Small ubiquitin-related modifier (SUMO) poses a mixed chemical problem: at this site, acidic side chains lie among exposed backbone groups and a few aromatic rings. A binder must compensate for the water it strips from the polar groups while also covering the nonpolar ones. Here the binder is a 125-residue nanobody, numbered sequentially rather than by an antibody convention.

Target sequence: MSDTETKPSSQDGGDKKDGEYIKLKVIGQDSSEIHFKVKMTTHLKKLKESYSQRQGVPASTLRFLFEGQRIADNQTPKELGMEDEDVIEVYQEQTGGFWNH

Starting nanobody: EVQLVESGGGLVQPGGSLRLSCAASGFTFSKYRFSWVRQAPGKGLEWIGRIYRLGNTVYNPSLKSLVTISRDNSKNTLYLQMNSLRAEDTATYYCAKEKKGVNYHGNLLHGLDYWGQGTTVTVSS

Predicted structure:
């Protein structure tokens, strides 16, 4: 009698260490490219604000998309499955369905 | 040696459905976006839609009700489901790989670097 049964606990499939930085390429509609170094666990609000400030517009006037999905302020690179050298596409906020990203 | 090979074309009656496949090789399929594009006889290229790495899609608004794009990363295969086909949907259908790092700016064909040879769909009674 030596049955030891440990129920498997949740296990992350770890992509990149939480404290490590990755480079993200932010590409605007004018083809400009700005690079940001961010931690995998940092909310992307800071990136959105920093980009918007460099463009001279409020962050609320821009949409930031990763793989066609809008990036919310409180999302992190880890939650979105971002990797080093990934691309964020930036568009003007639009009304209607011309570009729903 | 990037390769894209479309299949599944053929003759279909008006109102019918058809599923096209695009088999990919020579690159890491799961890392890329793809588009479907068509060309009717004697006409220009018409972009149908895009599928992103995680499976979300964007469609040409004029074709959105007729088509569904999907992907199976485990099979390196892209699909185009077409329903309620009309004679005007007669065309050669291409799959195409998108370059990384492109913001398309409204010219959706610009970022497509490798194309298949196409598969022909004929909608006729």
């Amino acid at each position: 009698m030596s049955d030891t049964e440990t129920k498997p606990s949740s296990q992350d499939g770890g992509d990149k260490k939480d404290g490590e930085y990755i480079k993200l390429k932010v590409i605007g509609q004018d083809s400009s490219e700005i690079h940001f170094k961010v931690k995998m666990t940092t909310h992307l609000k800071k990136l959105k604000e920093s980009y918007s400030q460099r463009q001279g517009v409020p962050a609320s006037t821009l949409r930031f998309l990763f793989e066609g999905q809008r990036i919310a302020d409180n999302q992190t690179p880890k939650e979105l499955g971002m990797e080093d050298e990934d691309v964020i596409e930036v568009y003007q906020e639009q009304t209607g369905g011309f570009w729903n990203h | 040696e990037v390769q894209l090979v479309e299949s599944g074309g053929g003759l279909v009656q008006p109102g019918g459905s058809l599923r096209l496949s695009c088999a990919a090789s020579g690159f890491t399929f799961s890392k890329y976006r793809f588009s479907w594009v068509r060309q009717a006889p004697g006409k220009g290229l018409e972009w149908i839609g895009r599928i992103y790495r995680l499976g979300n899609t964007v469609y040409n608004p004029s074709l959105k009700s007729l088509v569904t794009i999907s992907r199976d990363n485990s099979k390196n295969t892209l699909y185009l489901q077409m329903n309620s086909l009309r004679a005007e949907d007669t065309a050669t259908y291409y799959c195409a790989k998108e370059k990384k790092g492109v913001n398309y700016h409204g010219n959706l064909l610009h970022g497509l670097d490798y194309w298949g040879q196409g598969t022909t769909v004929t909608v006729s009674s």

Every structure and effect on binding described here comes from computation, not experiment.

In the starting model, the binder's first variable loop, CDR1, forms salt bridges from Lys31 to target Glu83 and from Arg33 to target Glu67 and Glu89. In CDR2, Tyr52, Arg53 and Asn56 gather around target Glu67. In CDR3, Asn103 meets target Ile27, Glu89 and Tyr91, His105 meets target Gln29, and Leu108 rests on target Trp99. Each mutant edits the best nanobody so far, the incumbent, and is compared with it.

## Mutant 1

Upon changing tyrosine 52 to arginine and tyrosine 104 to phenylalanine, the complex is predicted to form less readily. In the incumbent, Tyr52 lies against target Glu67 and Gly68, while Tyr104 only grazes target Tyr91. The mutant cannot be placed reliably, so there is no evidence that the new arginine exploits the nearby acid.

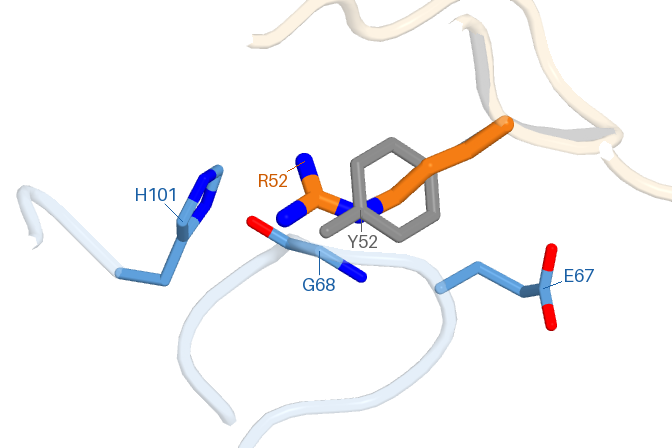
Tyrosine 52 (gray) to arginine (orange), overlaid on the incumbent's pose near target Glu67, Gly68 and His101 (blue). Here and below, any dashes link polar atoms that lie close in one sampled model; some don't hold up in repeat predictions, and the text doesn't count them.

## Mutant 2

For tyrosine 52 to valine with asparagine 56 to valine, the predicted direction of binding is downward. No dependable pose emerges. Valine offers neither the broad ring that Tyr52 lays on target Glu67 and Gly68 nor the amide with which Asn56 hydrogen-bonds to the Glu67 backbone, and either loss could matter.

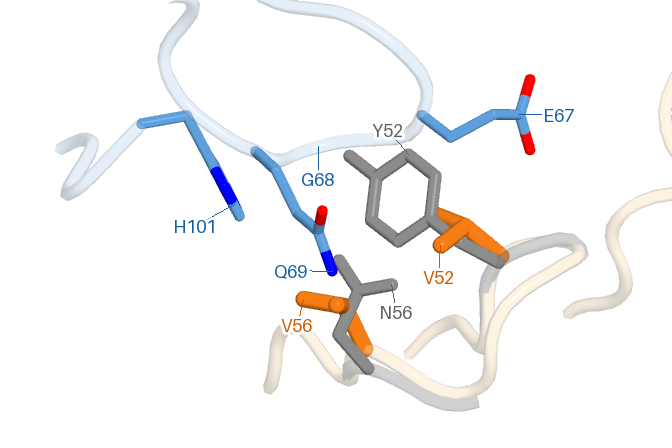
Tyrosine 52 and asparagine 56 to valine, overlaid on the incumbent's pose near target Glu67, Gly68 and Gln69.

## Mutant 3

If valine 58 to serine with tyrosine 104 to isoleucine is tested, it is expected to come out about level with the incumbent. Position 58 loses its marginal contact with target Trp99 and His101. Ile104 settles against target Glu89, but binder Asn103 leaves that residue and loses its hydrogen bonds to target Ile27 and Tyr91. Gains and losses may cancel, and the starting design stays.

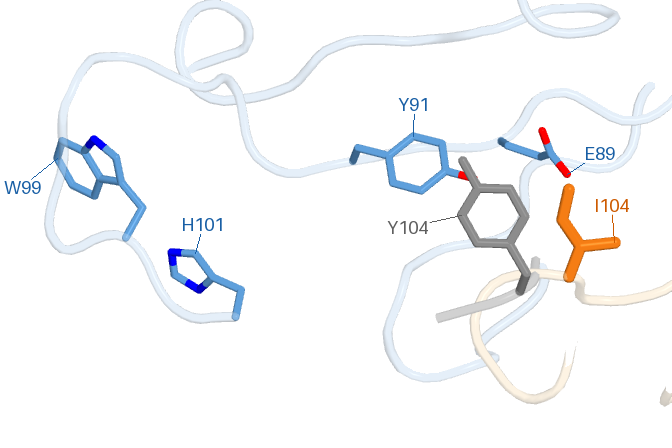
Tyrosine 104 to isoleucine, with target Glu89, Tyr91 and Trp99.

## Mutant 4

In silico, arginine 33 to alanine with histidine 105 to leucine should raise affinity. Ala33 gives up the salt bridges to target Glu67 and Glu89. Whereas His105 touches target Gln29 and hydrogen-bonds to its backbone, Leu105 lies against target Tyr91 and makes a backbone hydrogen bond to it.

The pose shifts: binder Arg53 trades its salt bridge with target Glu67 for one with Glu83 and gains a hydrogen bond to the Gly81 backbone, while binder Asn56 releases the Glu67 backbone. The benefit may come from this reseating, and neither edit can be credited alone. Both are carried forward.

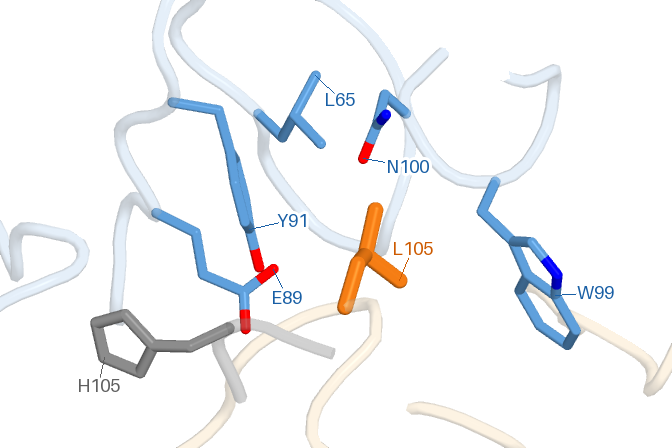
Histidine 105 to leucine, with the previous binder overlaid on the new pose near target Glu89, Tyr91 and Trp99.

## Mutant 5

Upon changing tyrosine 52 to histidine and asparagine 56 to leucine, the modelled complex forms far less readily. The incumbent's Asn56 now hydrogen-bonds to target Glu67 and Gln69, which a leucine side chain cannot do, and histidine offers Glu67 and Gly68 a smaller ring than Tyr52. Without a reliable pose, these remain possible explanations.

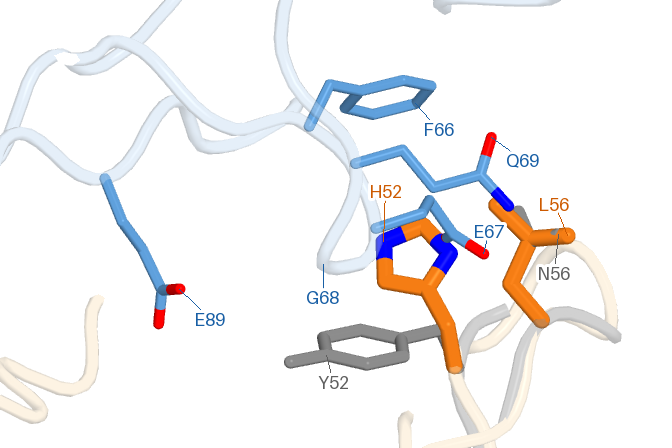
Tyrosine 52 to histidine and asparagine 56 to leucine, overlaid on the incumbent's pose near target Glu67, Gly68 and Gln69.

## Mutant 6

With arginine 53 to tyrosine and asparagine 56 to tyrosine, predicted binding moves sharply downward. Arg53 pairs with target Glu83 and Asp86, and a neutral ring cannot replace that charge. Tyrosine may also be too bulky for the place Asn56 occupies beside target Glu67 and Gln69, although the mutant's placement is uncertain.

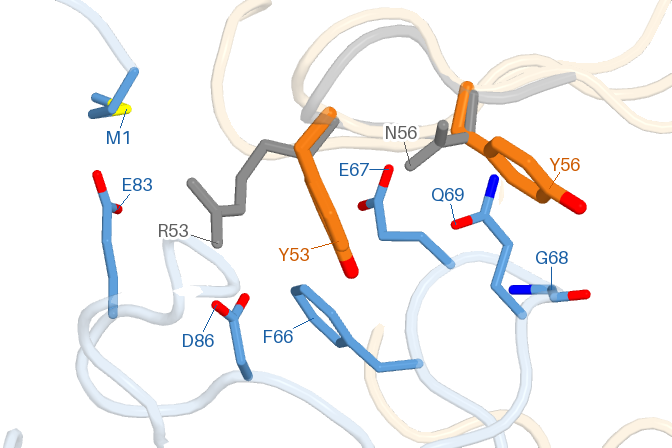
Arginine 53 and asparagine 56 to tyrosine, overlaid on the incumbent's pose near target Glu67, Gln69, Glu83 and Asp86.

## Mutant 7

A test of leucine 54 to phenylalanine with glycine 101 to alanine is expected to place the mutant behind the incumbent. Phe54 still touches target Phe66 and Glu67 but loses leucine's contact with Gly81 and backbone hydrogen bond to Glu67. Binder Arg53 turns from target Gly81 and Glu83 back to Glu67, suggesting that the larger ring disturbs its neighbour. Position 101 remains peripheral.

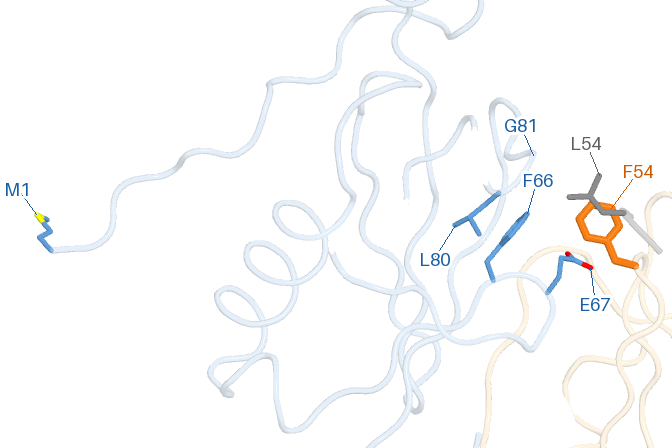
Leucine 54 to phenylalanine, with target Phe66, Glu67 and Gly81.

## Mutant 8

By computation, leucine 105 to tryptophan with leucine 108 to proline should raise affinity. Trp105 loses leucine's backbone hydrogen bond to target Tyr91 but keeps the packing and extends it to Gln29, Thr95 and Gly96. Pro108, like leucine, rests on target Trp99. Binder Asn103 gains a hydrogen bond to the target's Gly28 backbone, while binder Asn56 loses one to Glu67. The broad indole and a loop stiffened by proline may both contribute, and both edits are kept.

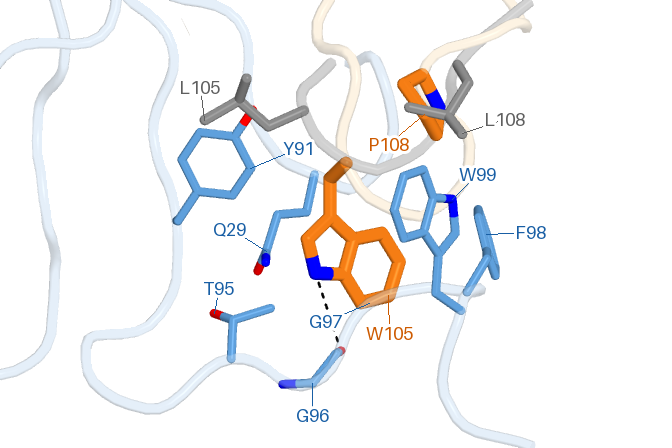
Leucine 105 to tryptophan and leucine 108 to proline, with target Gln29, Tyr91, Thr95, Gly96 and Trp99.

## Mutant 9

Upon changing arginine 53 to tyrosine and valine 58 to threonine, the complex is predicted to form far less readily. Tyr53 fits against target Phe66, Glu67 and Asp86 and hydrogen-bonds to Asp86, but arginine's salt bridges and bond to Gly81 disappear. Binder Asn103 also loses its bond to target Gly28. Since position 58 hardly reaches the target in either form, the lost charge is the likelier cause.

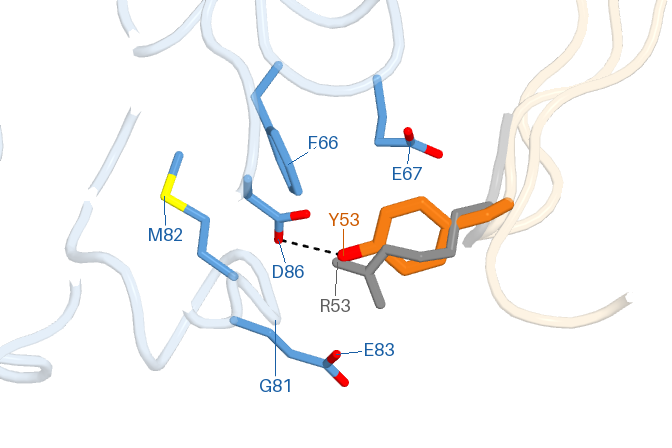
Arginine 53 to tyrosine, with target Phe66, Glu67, Glu83 and Asp86.

## Mutant 10

For arginine 53 to serine with glycine 101 to alanine, the computed direction of binding is steeply downward. Serine lacks the length and charge with which Arg53 engages target Glu83 and Asp86. Gly101 only brushes target Ile27 and Val87, though alanine could restrict the loop's backbone. The pose is too uncertain to support either explanation directly.

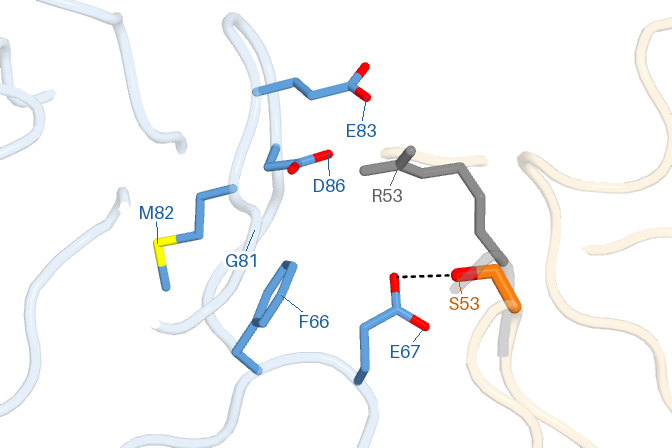
Arginine 53 to serine, with target Gly81, Glu83 and Asp86.

## Mutant 11

If tyrosine 52 to phenylalanine with leucine 54 to arginine is tested, it is predicted to finish far behind the incumbent. No credible pose results. Phe52 keeps the ring that meets target Glu67 and Gly68, whereas Arg54 puts a charge where leucine nestles against target Phe66, Glu67 and Gly81. The latter is the harsher change, but the missing tyrosine hydroxyl may also matter.

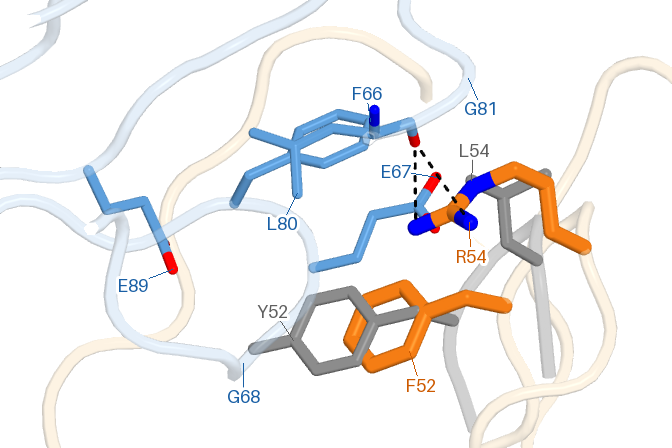
Leucine 54 to arginine and tyrosine 52 to phenylalanine, with target Phe66, Glu67, Gly68 and Gly81.

## Mutant 12

In silico, glycine 106 to tryptophan with asparagine 107 to glycine should increase affinity. Both original residues merely skim target Trp99, as Gly107 still does, but Trp106 covers target Gln29 and Asp30. Binder Tyr104 gains a backbone hydrogen bond to Trp99, while binder Asn103 loses its bond to target Tyr91. The indole plausibly buries more surface, with the adjacent glycine helping the loop accommodate it. This mutant becomes the incumbent.

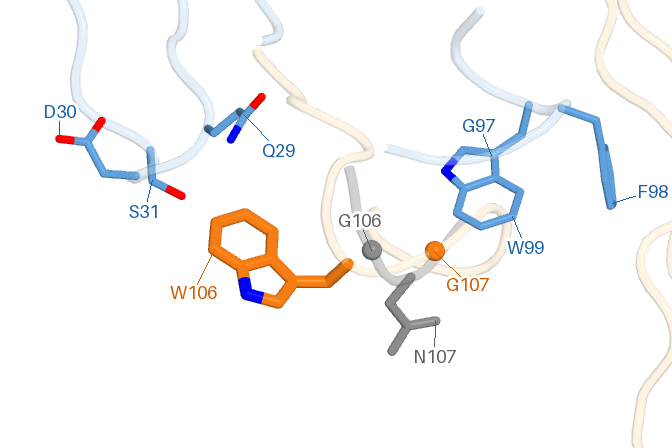
Glycine 106 to tryptophan and asparagine 107 to glycine, with target Gln29, Asp30 and Trp99.

## Mutant 13

Upon changing tryptophan 105 to leucine and glycine 107 to asparagine, the modelled complex forms less readily. Leu105 makes backbone hydrogen bonds to target Glu89 and Tyr91 and still lies against Tyr91, but abandons Gln29, Thr95 and Gly96. Asn107 finds no lasting partner. Binder Trp47 and Asn60 also lose target Phe98, and binder Val58 loses Trp99, so lost packing appears to outweigh the added hydrogen bonds.

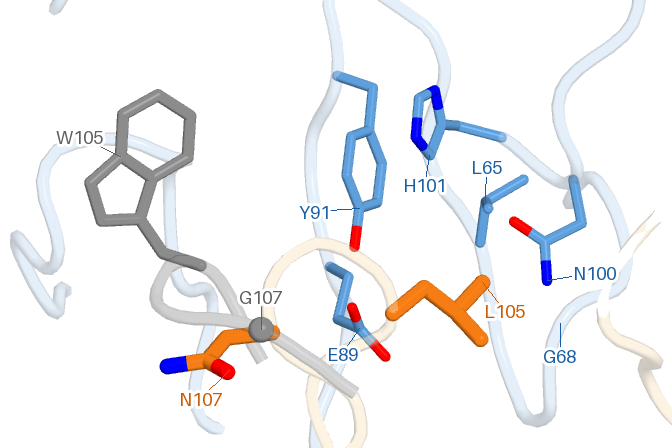
Tryptophan 105 to leucine and glycine 107 to asparagine, with the previous binder overlaid on the new pose near target Glu89 and Tyr91.

## Mutant 14

With tyrosine 59 to valine and asparagine 103 to aspartate, predicted binding falls steeply. Asn103 hydrogen-bonds to the backbone of target Ile27, Gly28 and Val90, whereas Asp103 scarcely reaches the surface. Aspartate has a similar shape, but its charged side chain cannot donate hydrogen bonds and is costly to bury. This probably matters more than Tyr59's lost, faint contact with target Phe98.

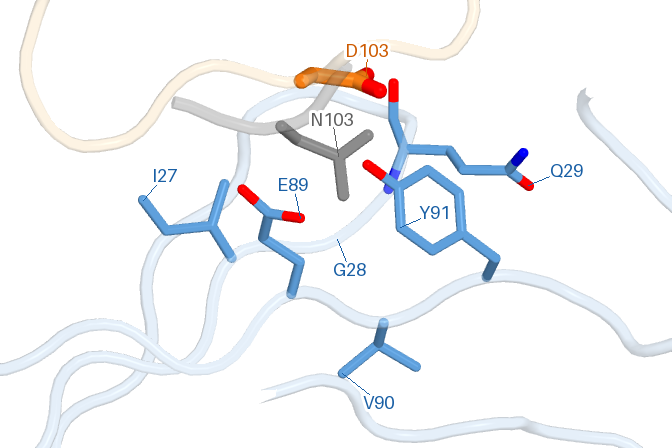
Asparagine 103 to aspartate, with target Ile27, Gly28, Val90 and Tyr91.

## Mutant 15

A test of tyrosine 52 to lysine with asparagine 103 to methionine is expected to leave the mutant far behind the incumbent. Lysine removes the ring beside target Glu67 and Gly68, and methionine lacks the amide that engages the backbone of target Ile27, Gly28 and Val90. No trustworthy pose is found, perhaps because both loops lose an attachment.

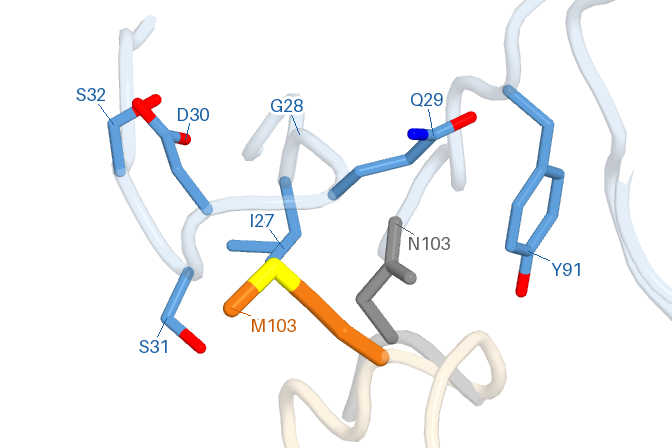
Asparagine 103 to methionine, overlaid on the incumbent's pose near target Ile27, Gly28 and Tyr91.

## Mutant 16

By computation, tyrosine 52 to asparagine with arginine 53 to asparagine should greatly lower affinity. The binding geometry is unresolved. Short, neutral amides presumably replace neither the ring against target Glu67 and Gly68 nor the long cation that reaches target Glu83 and Asp86.

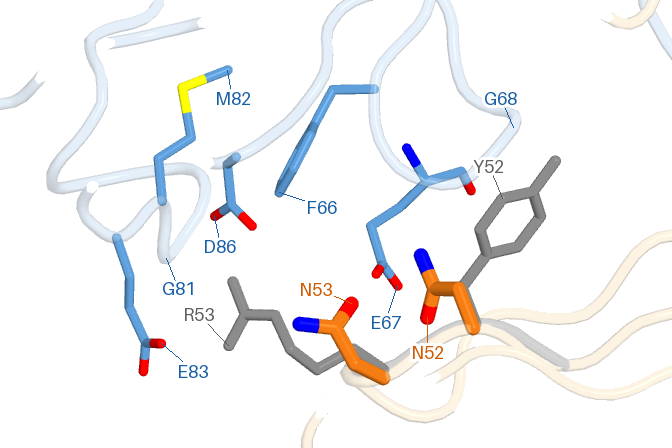
Tyrosine 52 and arginine 53 to asparagine, overlaid on the incumbent's pose near target Glu67, Gly68, Glu83 and Asp86.

## Mutant 17

Upon changing arginine 53 to phenylalanine and tryptophan 105 to tyrosine, the complex is predicted to form much less readily. Phenylalanine cannot form salt bridges with target Glu83 and Asp86, and tyrosine may span target Gln29, Tyr91, Thr95 and Gly96 less fully than tryptophan. The new contacts are unknown because the mutant has no convincing placement.

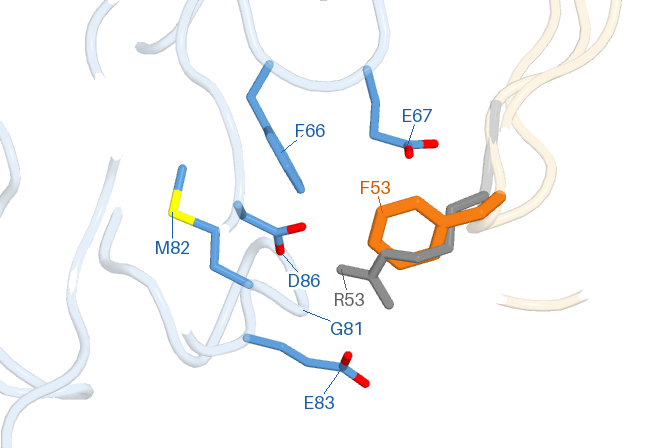
Arginine 53 to phenylalanine, overlaid on the incumbent's pose near target Gly81, Glu83 and Asp86.

## Mutant 18

For asparagine 56 to glycine with asparagine 103 to histidine, the predicted direction of binding is strongly downward. Gly56 retains little of asparagine's contact with target Glu67. His103 touches more of the target, adding Gln29 and Glu89, and keeps the hydrogen bond to the Val90 backbone, but loses those to Ile27 and Gly28. Wider contact seems not to compensate for the losses at these positions.

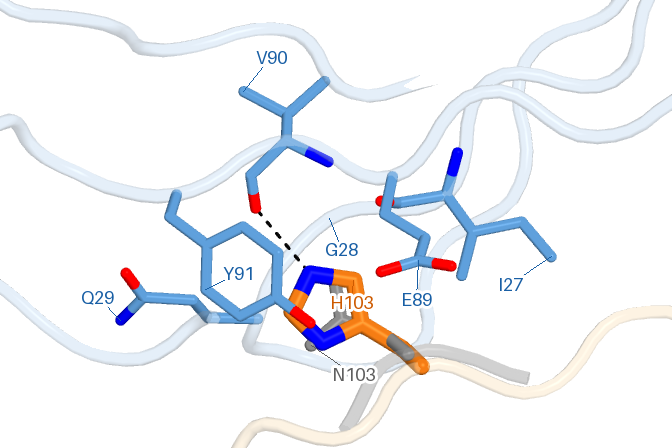
Asparagine 103 to histidine, with target Ile27, Gly28, Gln29, Glu89 and Val90.

## What the predictions favor

The best design is mutant 12, which also carries the edits of mutants 4 and 8. It differs from the start by Ala33, Trp105, Trp106, Gly107 and Pro108, and is predicted to bind far better, with a confidently modelled interface.

Final nanobody: EVQLVESGGGLVQPGGSLRLSCAASGFTFSKYAFSWVRQAPGKGLEWIGRIYRLGNTVYNPSLKSLVTISRDNSKNTLYLQMNSLRAEDTATYYCAKEKKGVNYWWGPLHGLDYWGQGTTVTVSS

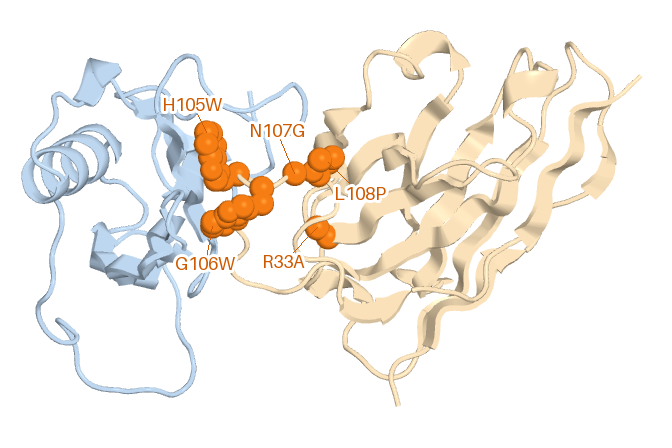
The final complex, with the target pale blue, the binder pale orange and side chains that differ from the start as orange spheres.

Because the edits come in pairs, preferences at single positions are inferences. In CDR2, the predictions favor tyrosine at 52 against target Glu67 and Gly68, arginine at 53 to pair with target Glu83 and Asp86, leucine at 54 beside target Phe66 and Gly81, and asparagine at 56 against Glu67. In CDR1, Lys31 adds a salt bridge to Glu83, whereas the charge at 33 appears dispensable.

In CDR3, they favor a small, neutral amide at 103 to hydrogen-bond to the target backbone at Ile27, Gly28 and Val90. Tryptophans at 105 and 106, followed by glycine and proline, cover the surface around target Gln29, Asp30 and Tyr91. Binder Trp47, Val58, Asn60, Pro61 and Pro108 meet Phe98 and Trp99 in the target's tail.

The predictions argue against neutral replacements for Arg53, any of the tested replacements for Tyr52, a ring or charge at 54, an acidic or larger side chain at 103, and a smaller one at 105.